# A nanobody against an acidic sheet on an Anaplasma frataxin domain

The site on this target, a frataxin domain containing protein from Anaplasma, sets aliphatic side chains beside aspartates and a glutamate on exposed β-strands and their loops. Covering nonpolar surface is favorable, but taking water away from a neighboring carboxylate is costly, and a binder must reconcile the two.

Target sequence: MKSSPTSDLKVVARDALDSLLSMIEQVDVEGRIECDAGDGIIEATCDGLVYLISWHQPSSQIWVASPISGSVRFSYNADDALWRDTQNARELLSFVKQDICAAFGLREQ

Starting nanobody (VHH), 115 residues: QLQLVESGGGLVQAGGSMRLSCAASRNYVIALMGWHRQAPGKQRELVAKIINRLFNYADSVKGRFTISRDNTKNTVYLQMNSLKVEDTAVYYCAAGLTANMRKYWGQGTQVTVSS

None of these binders has been made or assayed; all structures and binding effects are computed. Numbering runs sequentially along each chain and follows no antibody scheme. Target residues are labeled as such, and all others belong to the binder, whose binding loops are CDR1, CDR2 and CDR3. Each variant is built from, and compared with, the working design, meaning the best so far.

## The nonpolar patch and its margins

A31→Y/L32→W enlarges two CDR1 residues. A31 grazes target L52, while L32 rests against target E43 and L52. Following these substitutions, predicted binding is greatly reduced. The variant has no reliable modeled pose. Crowding by the rings is plausible, though neither can be blamed separately.

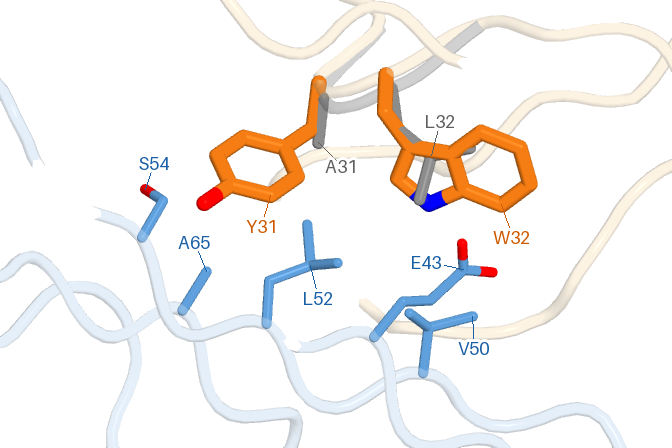
A31→Y/L32→W laid onto the earlier pose near target E43, V50 and L52, with old side chains gray, new ones orange and target residues blue. Each close-up shows one of several predicted models, with close polar atoms joined by dashes; the text counts only contacts that most of the models share.

I51→L/F55→K alters CDR2, where I51 lies on target I41 and L52, and F55 brushes target D39 and I41. In the modeled complex, this is an affinity-enhancing change, and both substitutions are kept. L51 retains target I41 and K55 skims target D39, while N52 loses its hydrogen bond to target S54 and its contact with target W63. These contacts do not explain the gain, although a lysine may suit the acidic surroundings.

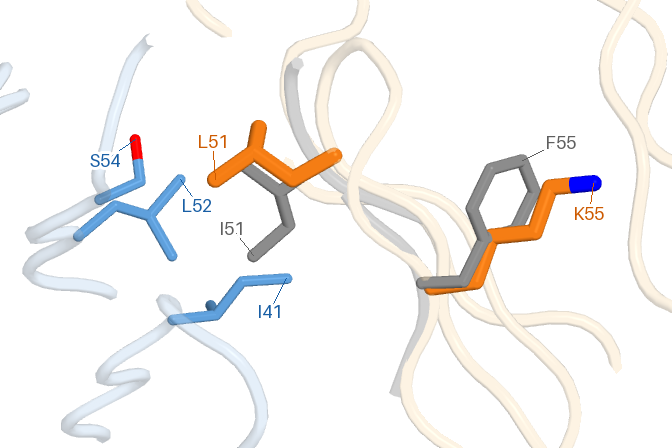
I51→L/F55→K with target I41, L52 and S54.

R53→D reverses the charge of a CDR2 residue that has no persistent target contact. Judged against the target, the variant shows a large loss in predicted affinity. The aspartate finds no partner either, so longer-range repulsion from the target's carboxylates is one possible cause.

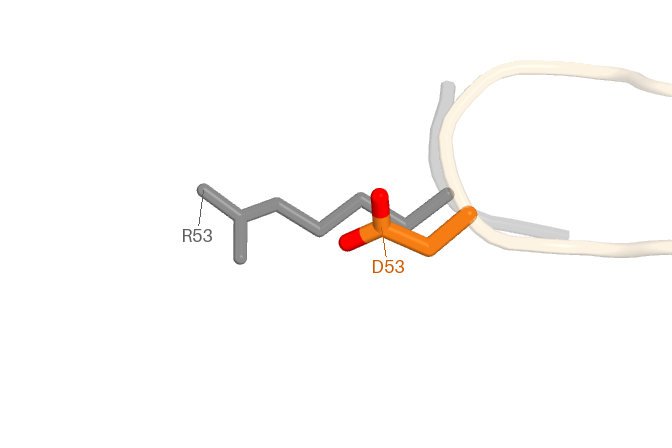
R53→D, with no target residue near enough to draw.

K55→H replaces the lysine that skims target D39. Put simply, the binder is predicted to stick far less tightly. Histidine makes the same glancing contact, but K49 loses a hydrogen bond to the backbone of target D36. Because histidine is mostly neutral, the result suggests that positive charge is useful at position 55.

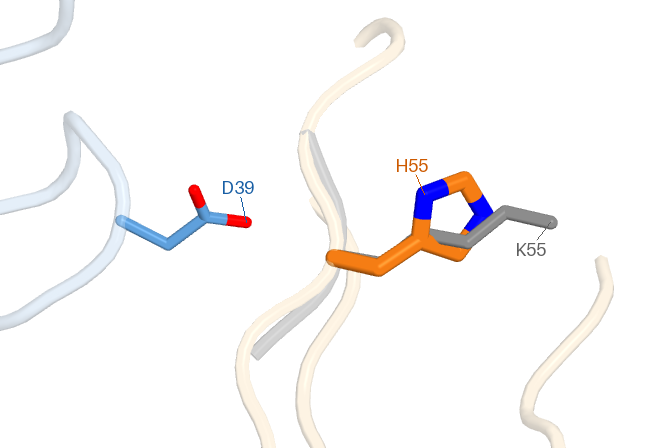
K55→H beside target D39.

T98→E changes a CDR3 residue that stays clear of the target. The computed binding outcome, relative to the working design, is a gain, and E98 is carried forward. The glutamate also makes no lasting contact, so the interface offers no direct explanation.

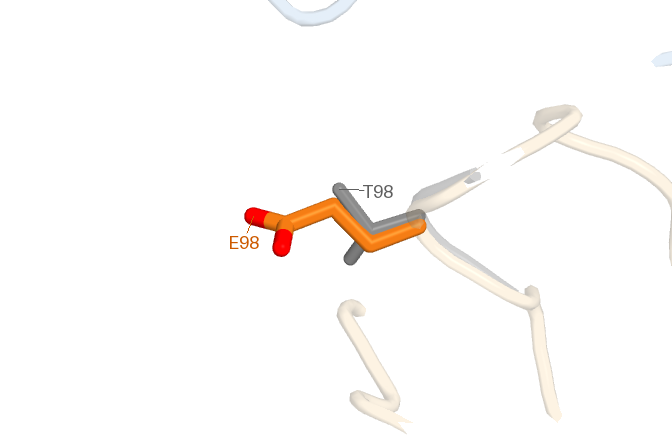
T98→E, with no target residue within drawing range.

## The strands around target I41 and E43

L32→N/Y57→R replaces the leucine on target E43 and L52, along with a CDR2 tyrosine that grazes target D39. The pair is expected to weaken binding severely. No dependable pose emerges. Asparagine probably makes a poor cover for target L52, but the arginine may also contribute.

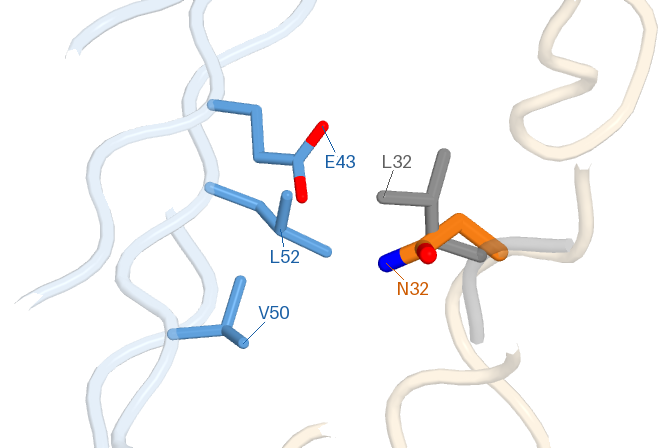
L32→N laid onto the earlier pose, with target E43, V50 and L52.

K49→Y exchanges a CDR2 lysine that forms a salt bridge with target E43 and a hydrogen bond to the backbone of target D36. Following this substitution, computed binding is sharply reduced. The binder cannot be placed with confidence. The likely reason is that tyrosine brings bulk to an acidic spot without a compensating charge.

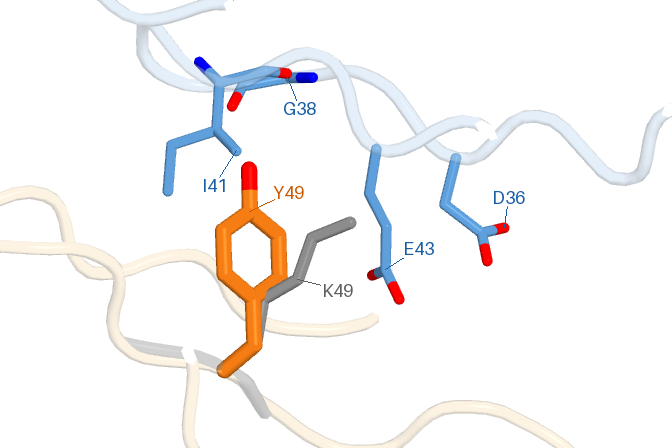
K49→Y laid onto the earlier pose, with target D36, G38, I41 and E43.

L54→Y puts a ring where a CDR2 leucine lies against target G40 and I41. For the modeled complex, this is a strongly affinity-reducing change. Its bound geometry is uncertain. A glycine lets a partner approach the backbone closely, and a rigid aromatic ring may not fit that close approach.

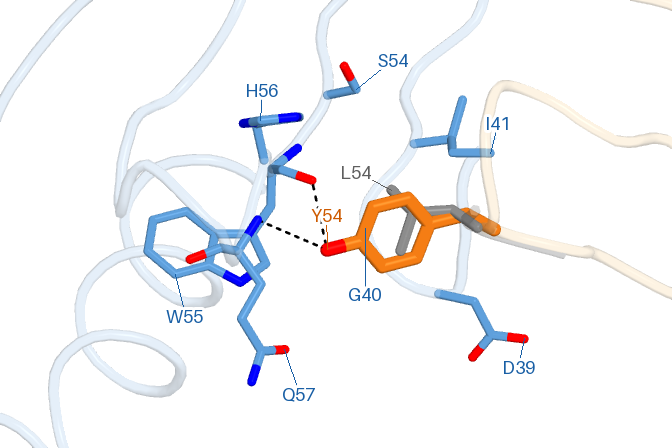
L54→Y with target G40, I41, W55 and their neighbors.

L54→F/M101→L changes the same leucine and a CDR3 methionine. M101 hydrogen-bonds to target V50, backbone to backbone, and nestles among target V50, L52, A65 and P67. Assessed against the target, the variant suffers a large predicted loss in affinity, with no trustworthy pose. Branched leucine may fit less well than flexible methionine, but the ring at position 54 could suffice to explain the loss.

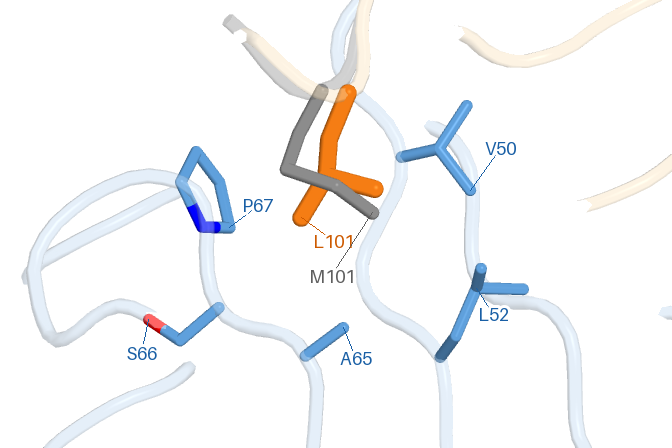
M101→L with target V50, L52, A65, S66 and P67.

K49→R/Y57→G alters the lysine engaging target D36 and E43 and removes the ring beside target D39. In plain terms, the binder is predicted to stick less tightly. R49 keeps both polar interactions and adds packing against target D36 and I41, but G57 makes no stable contact and N56 loses its hydrogen bond to target D39. Glycine may loosen CDR2, or the larger arginine may shift it.

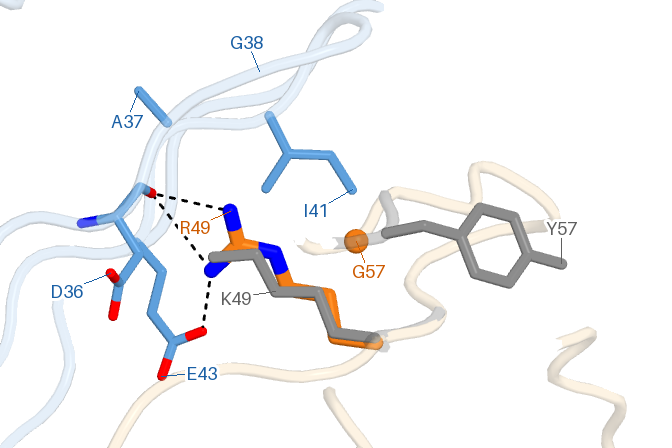
K49→R/Y57→G with target D36, A37, G38, I41 and E43.

## Target V50 and its neighbors

R102→Y replaces a CDR3 arginine that hydrogen-bonds to the backbone of target D47 and lies along target L49. Against the working design, the predicted outcome is a heavy loss. No convincing pose is found. Tyrosine presumably cannot reproduce arginine's combination of a flexible nonpolar stem and a far-reaching hydrogen-bond donor.

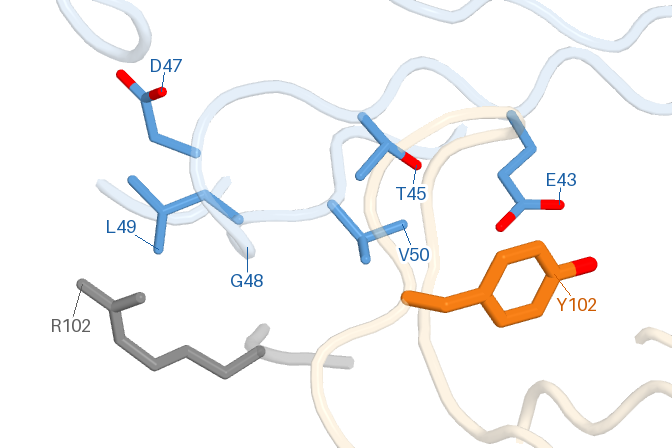
R102→Y laid onto the earlier pose, with target D47, G48, L49 and nearby residues.

L32→K places a charge at the position touching target E43 and L52. It is expected to weaken binding greatly. The model settles on no reliable arrangement. Although lysine might in principle pair with target E43, all three replacements tried here are consistent with a need for a medium-sized nonpolar side chain.

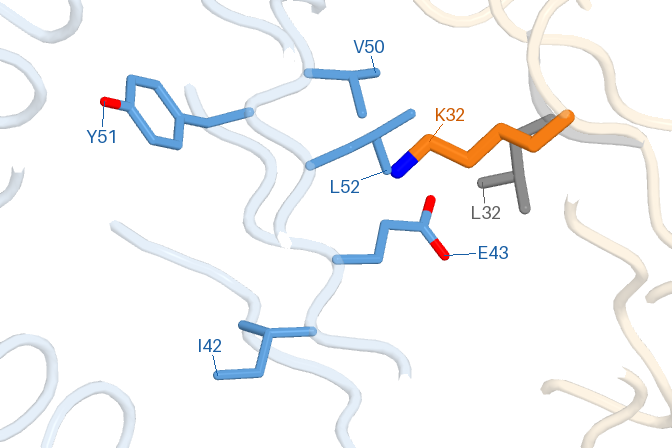
L32→K laid onto the earlier pose, with target E43, V50, L52 and their neighbors.

G96→V adds a side chain at a CDR3 position with no regular target contact. Following the substitution, predicted binding is enhanced, and V96 joins the working design. The valine meets target V50, while a contact between L51 and target L52, present in only some earlier models, drops out. Covering more of target V50 probably supplies the gain, perhaps helped by a stiffer loop.

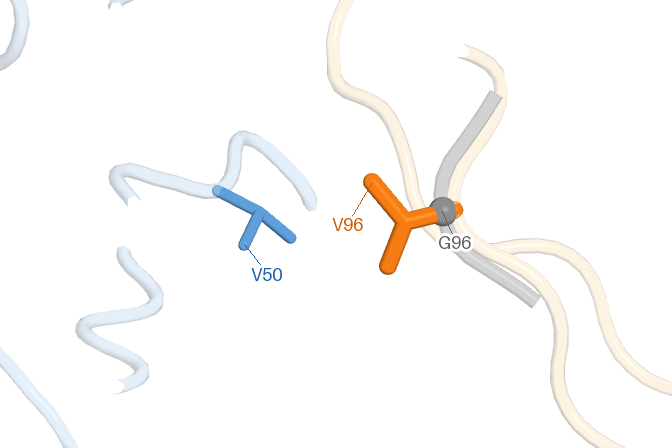
G96→V beside target V50.

## CDR2 and CDR3 across the sheet

L51→D/N56→D changes the leucine on target I41 and the asparagine hydrogen-bonded to target D39. For the binder in the computed complex, this is a strongly affinity-reducing change. D51 still touches target I41 and gains a hydrogen bond to target S54, but D56 merely rests on target G38, and M101 loses contact with target L52. Repulsion between the added carboxylates and the acidic surface likely outweighs the new bond.

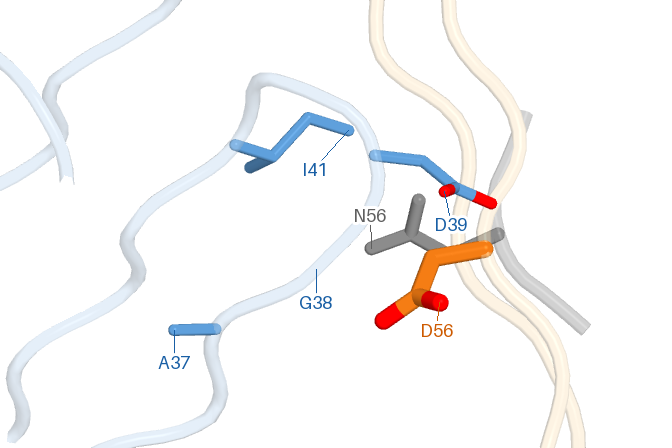
N56→D with target A37, G38, D39 and I41.

V96→W/M101→L alters two residues that share target V50, the methionine also reaching target L52, A65 and P67. Evaluated against the target, the variant gives a steep loss in computed affinity. Its pose is unresolved. Tryptophan may overfill the space that valine occupies, and the effect of M101→L again cannot be separated from its partner's.

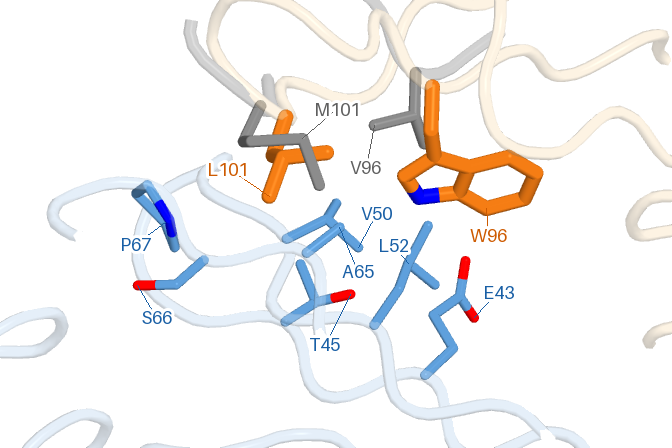
V96→W/M101→L with target V50, L52, A65, P67 and surrounding residues.

L54→F/V96→M enlarges the residue on target G40 and I41 and the one on target V50. Put simply, the modeled binder sticks much less tightly. No pose is secure enough to read contacts from. Every variant with a ring at position 54 fares badly, which suggests a shape constraint there, though methionine may add crowding of its own.

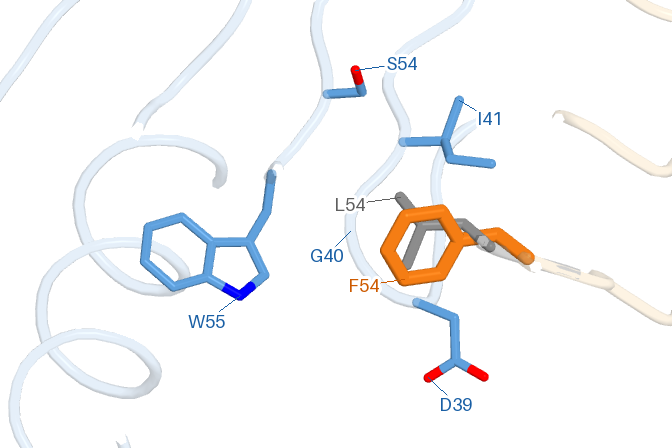
L54→F with target D39, G40, I41, S54 and W55.

R53→V/K103→L removes two positive charges. R53 now brushes target P58, while K103 in CDR3 forms a salt bridge with target E43, lies on target V50 and shares a backbone hydrogen bond with target G48. The predicted outcome is a wash, so the working design stands. V53 settles against target P58, L103 keeps only the backbone bond, and K49 loses its hydrogen bond to target D36. New packing may offset the losses. The result also suggests that R53→D suffers more from gaining an acid than from losing arginine.

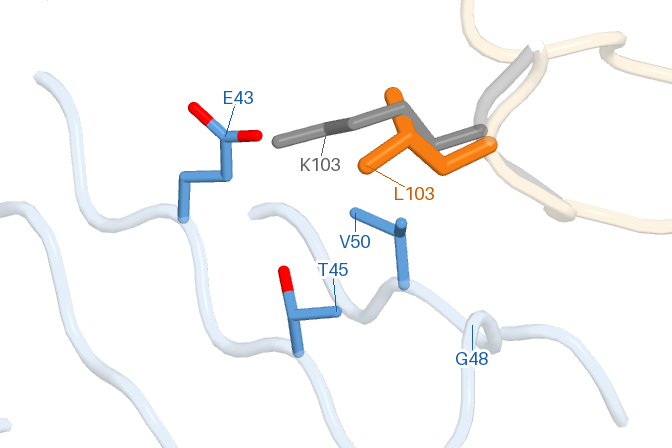
K103→L with target E43, T45, G48 and V50.

L54→I/K103→R makes conservative changes to the leucine on target G40 and I41 and the lysine at target E43, G48 and V50. It is expected to leave binding about as it is, and is not adopted. I54 keeps its packing and adds target W55. R103 retains target E43 and V50 but trades the backbone bond for a hydrogen bond to target T45. Elsewhere, L51, N52 and N56 gain contacts with target S54, W63 and G38 respectively, while N56 loses its bond to target D39. Preserving aliphatic character and charge probably keeps the balance even.

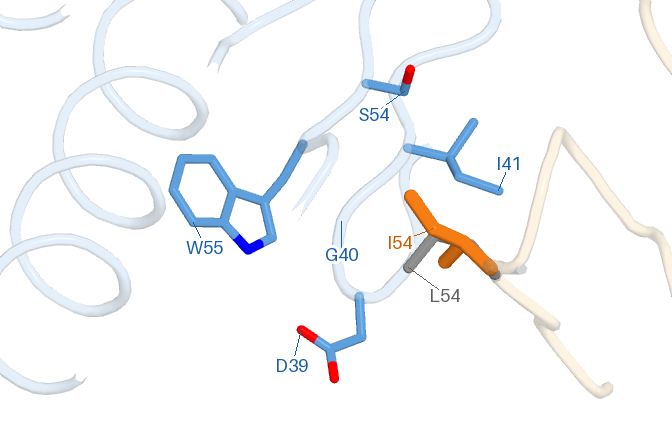
L54→I with target D39, G40, I41, S54 and W55.

L97→D puts an acid at a CDR3 position that has no sustained target contact. Following this substitution, predicted binding is essentially unaltered, and L97 stays. The aspartate likewise engages nothing, which may be why its charge is tolerated.

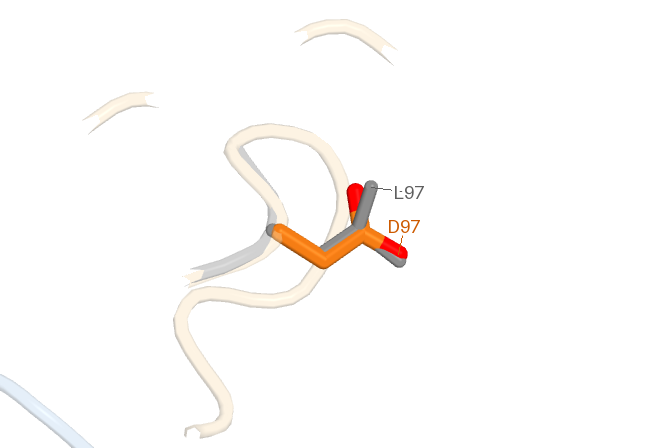
L97→D, with no target residue close enough to show.

## The interface as a whole

The best design carries I51→L/F55→K/G96→V/T98→E and is predicted to bind far better than the starting nanobody, with a confidently modeled interface.

Final sequence: QLQLVESGGGLVQAGGSMRLSCAASRNYVIALMGWHRQAPGKQRELVAKILNRLKNYADSVKGRFTISRDNTKNTVYLQMNSLKVEDTAVYYCAAVLEANMRKYWGQGTQVTVSS

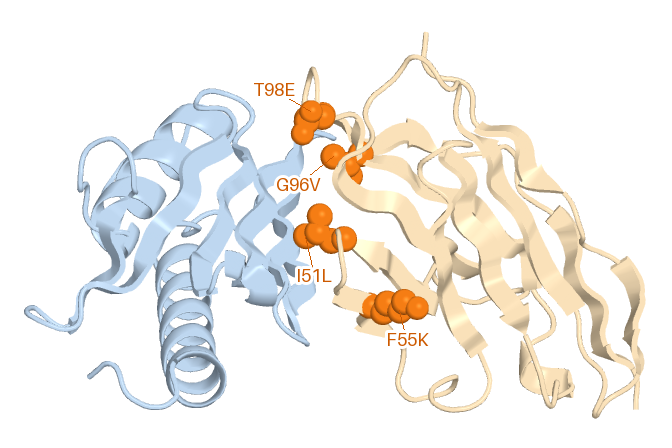
The final complex, with the target pale blue, the binder pale orange and side chains that differ from the start as orange spheres.

The predictions favor medium-sized, nonaromatic hydrophobic side chains over the target's nonpolar patch: L32 on target L52, L51 and L54 on target I41, V96 on target V50, and M101 among target V50, L52, A65 and P67. Around these, they favor K49 paired with target D36 and E43, N56 hydrogen-bonded to target D39, and a lysine nearby at position 55. CDR3 secures the other side through hydrogen bonds from M101, R102 and K103 to the backbone of target V50, D47 and G48. Arginine appears important at position 102, whereas the side chain at 103 seems more negotiable.

The same predictions disfavor tyrosine at positions 49, 54 and 102, lysine at 32, aspartate at 53 and histidine at 55. Paired substitutions cast doubt on other rings at 31, 32, 54 and 96, and on acids at 51 and 56. The penalty for negative charge appears to be local: every variant that adds it to CDR2 loses predicted affinity, yet at CDR3 positions clear of the target it is tolerated at 97 and favored at 98.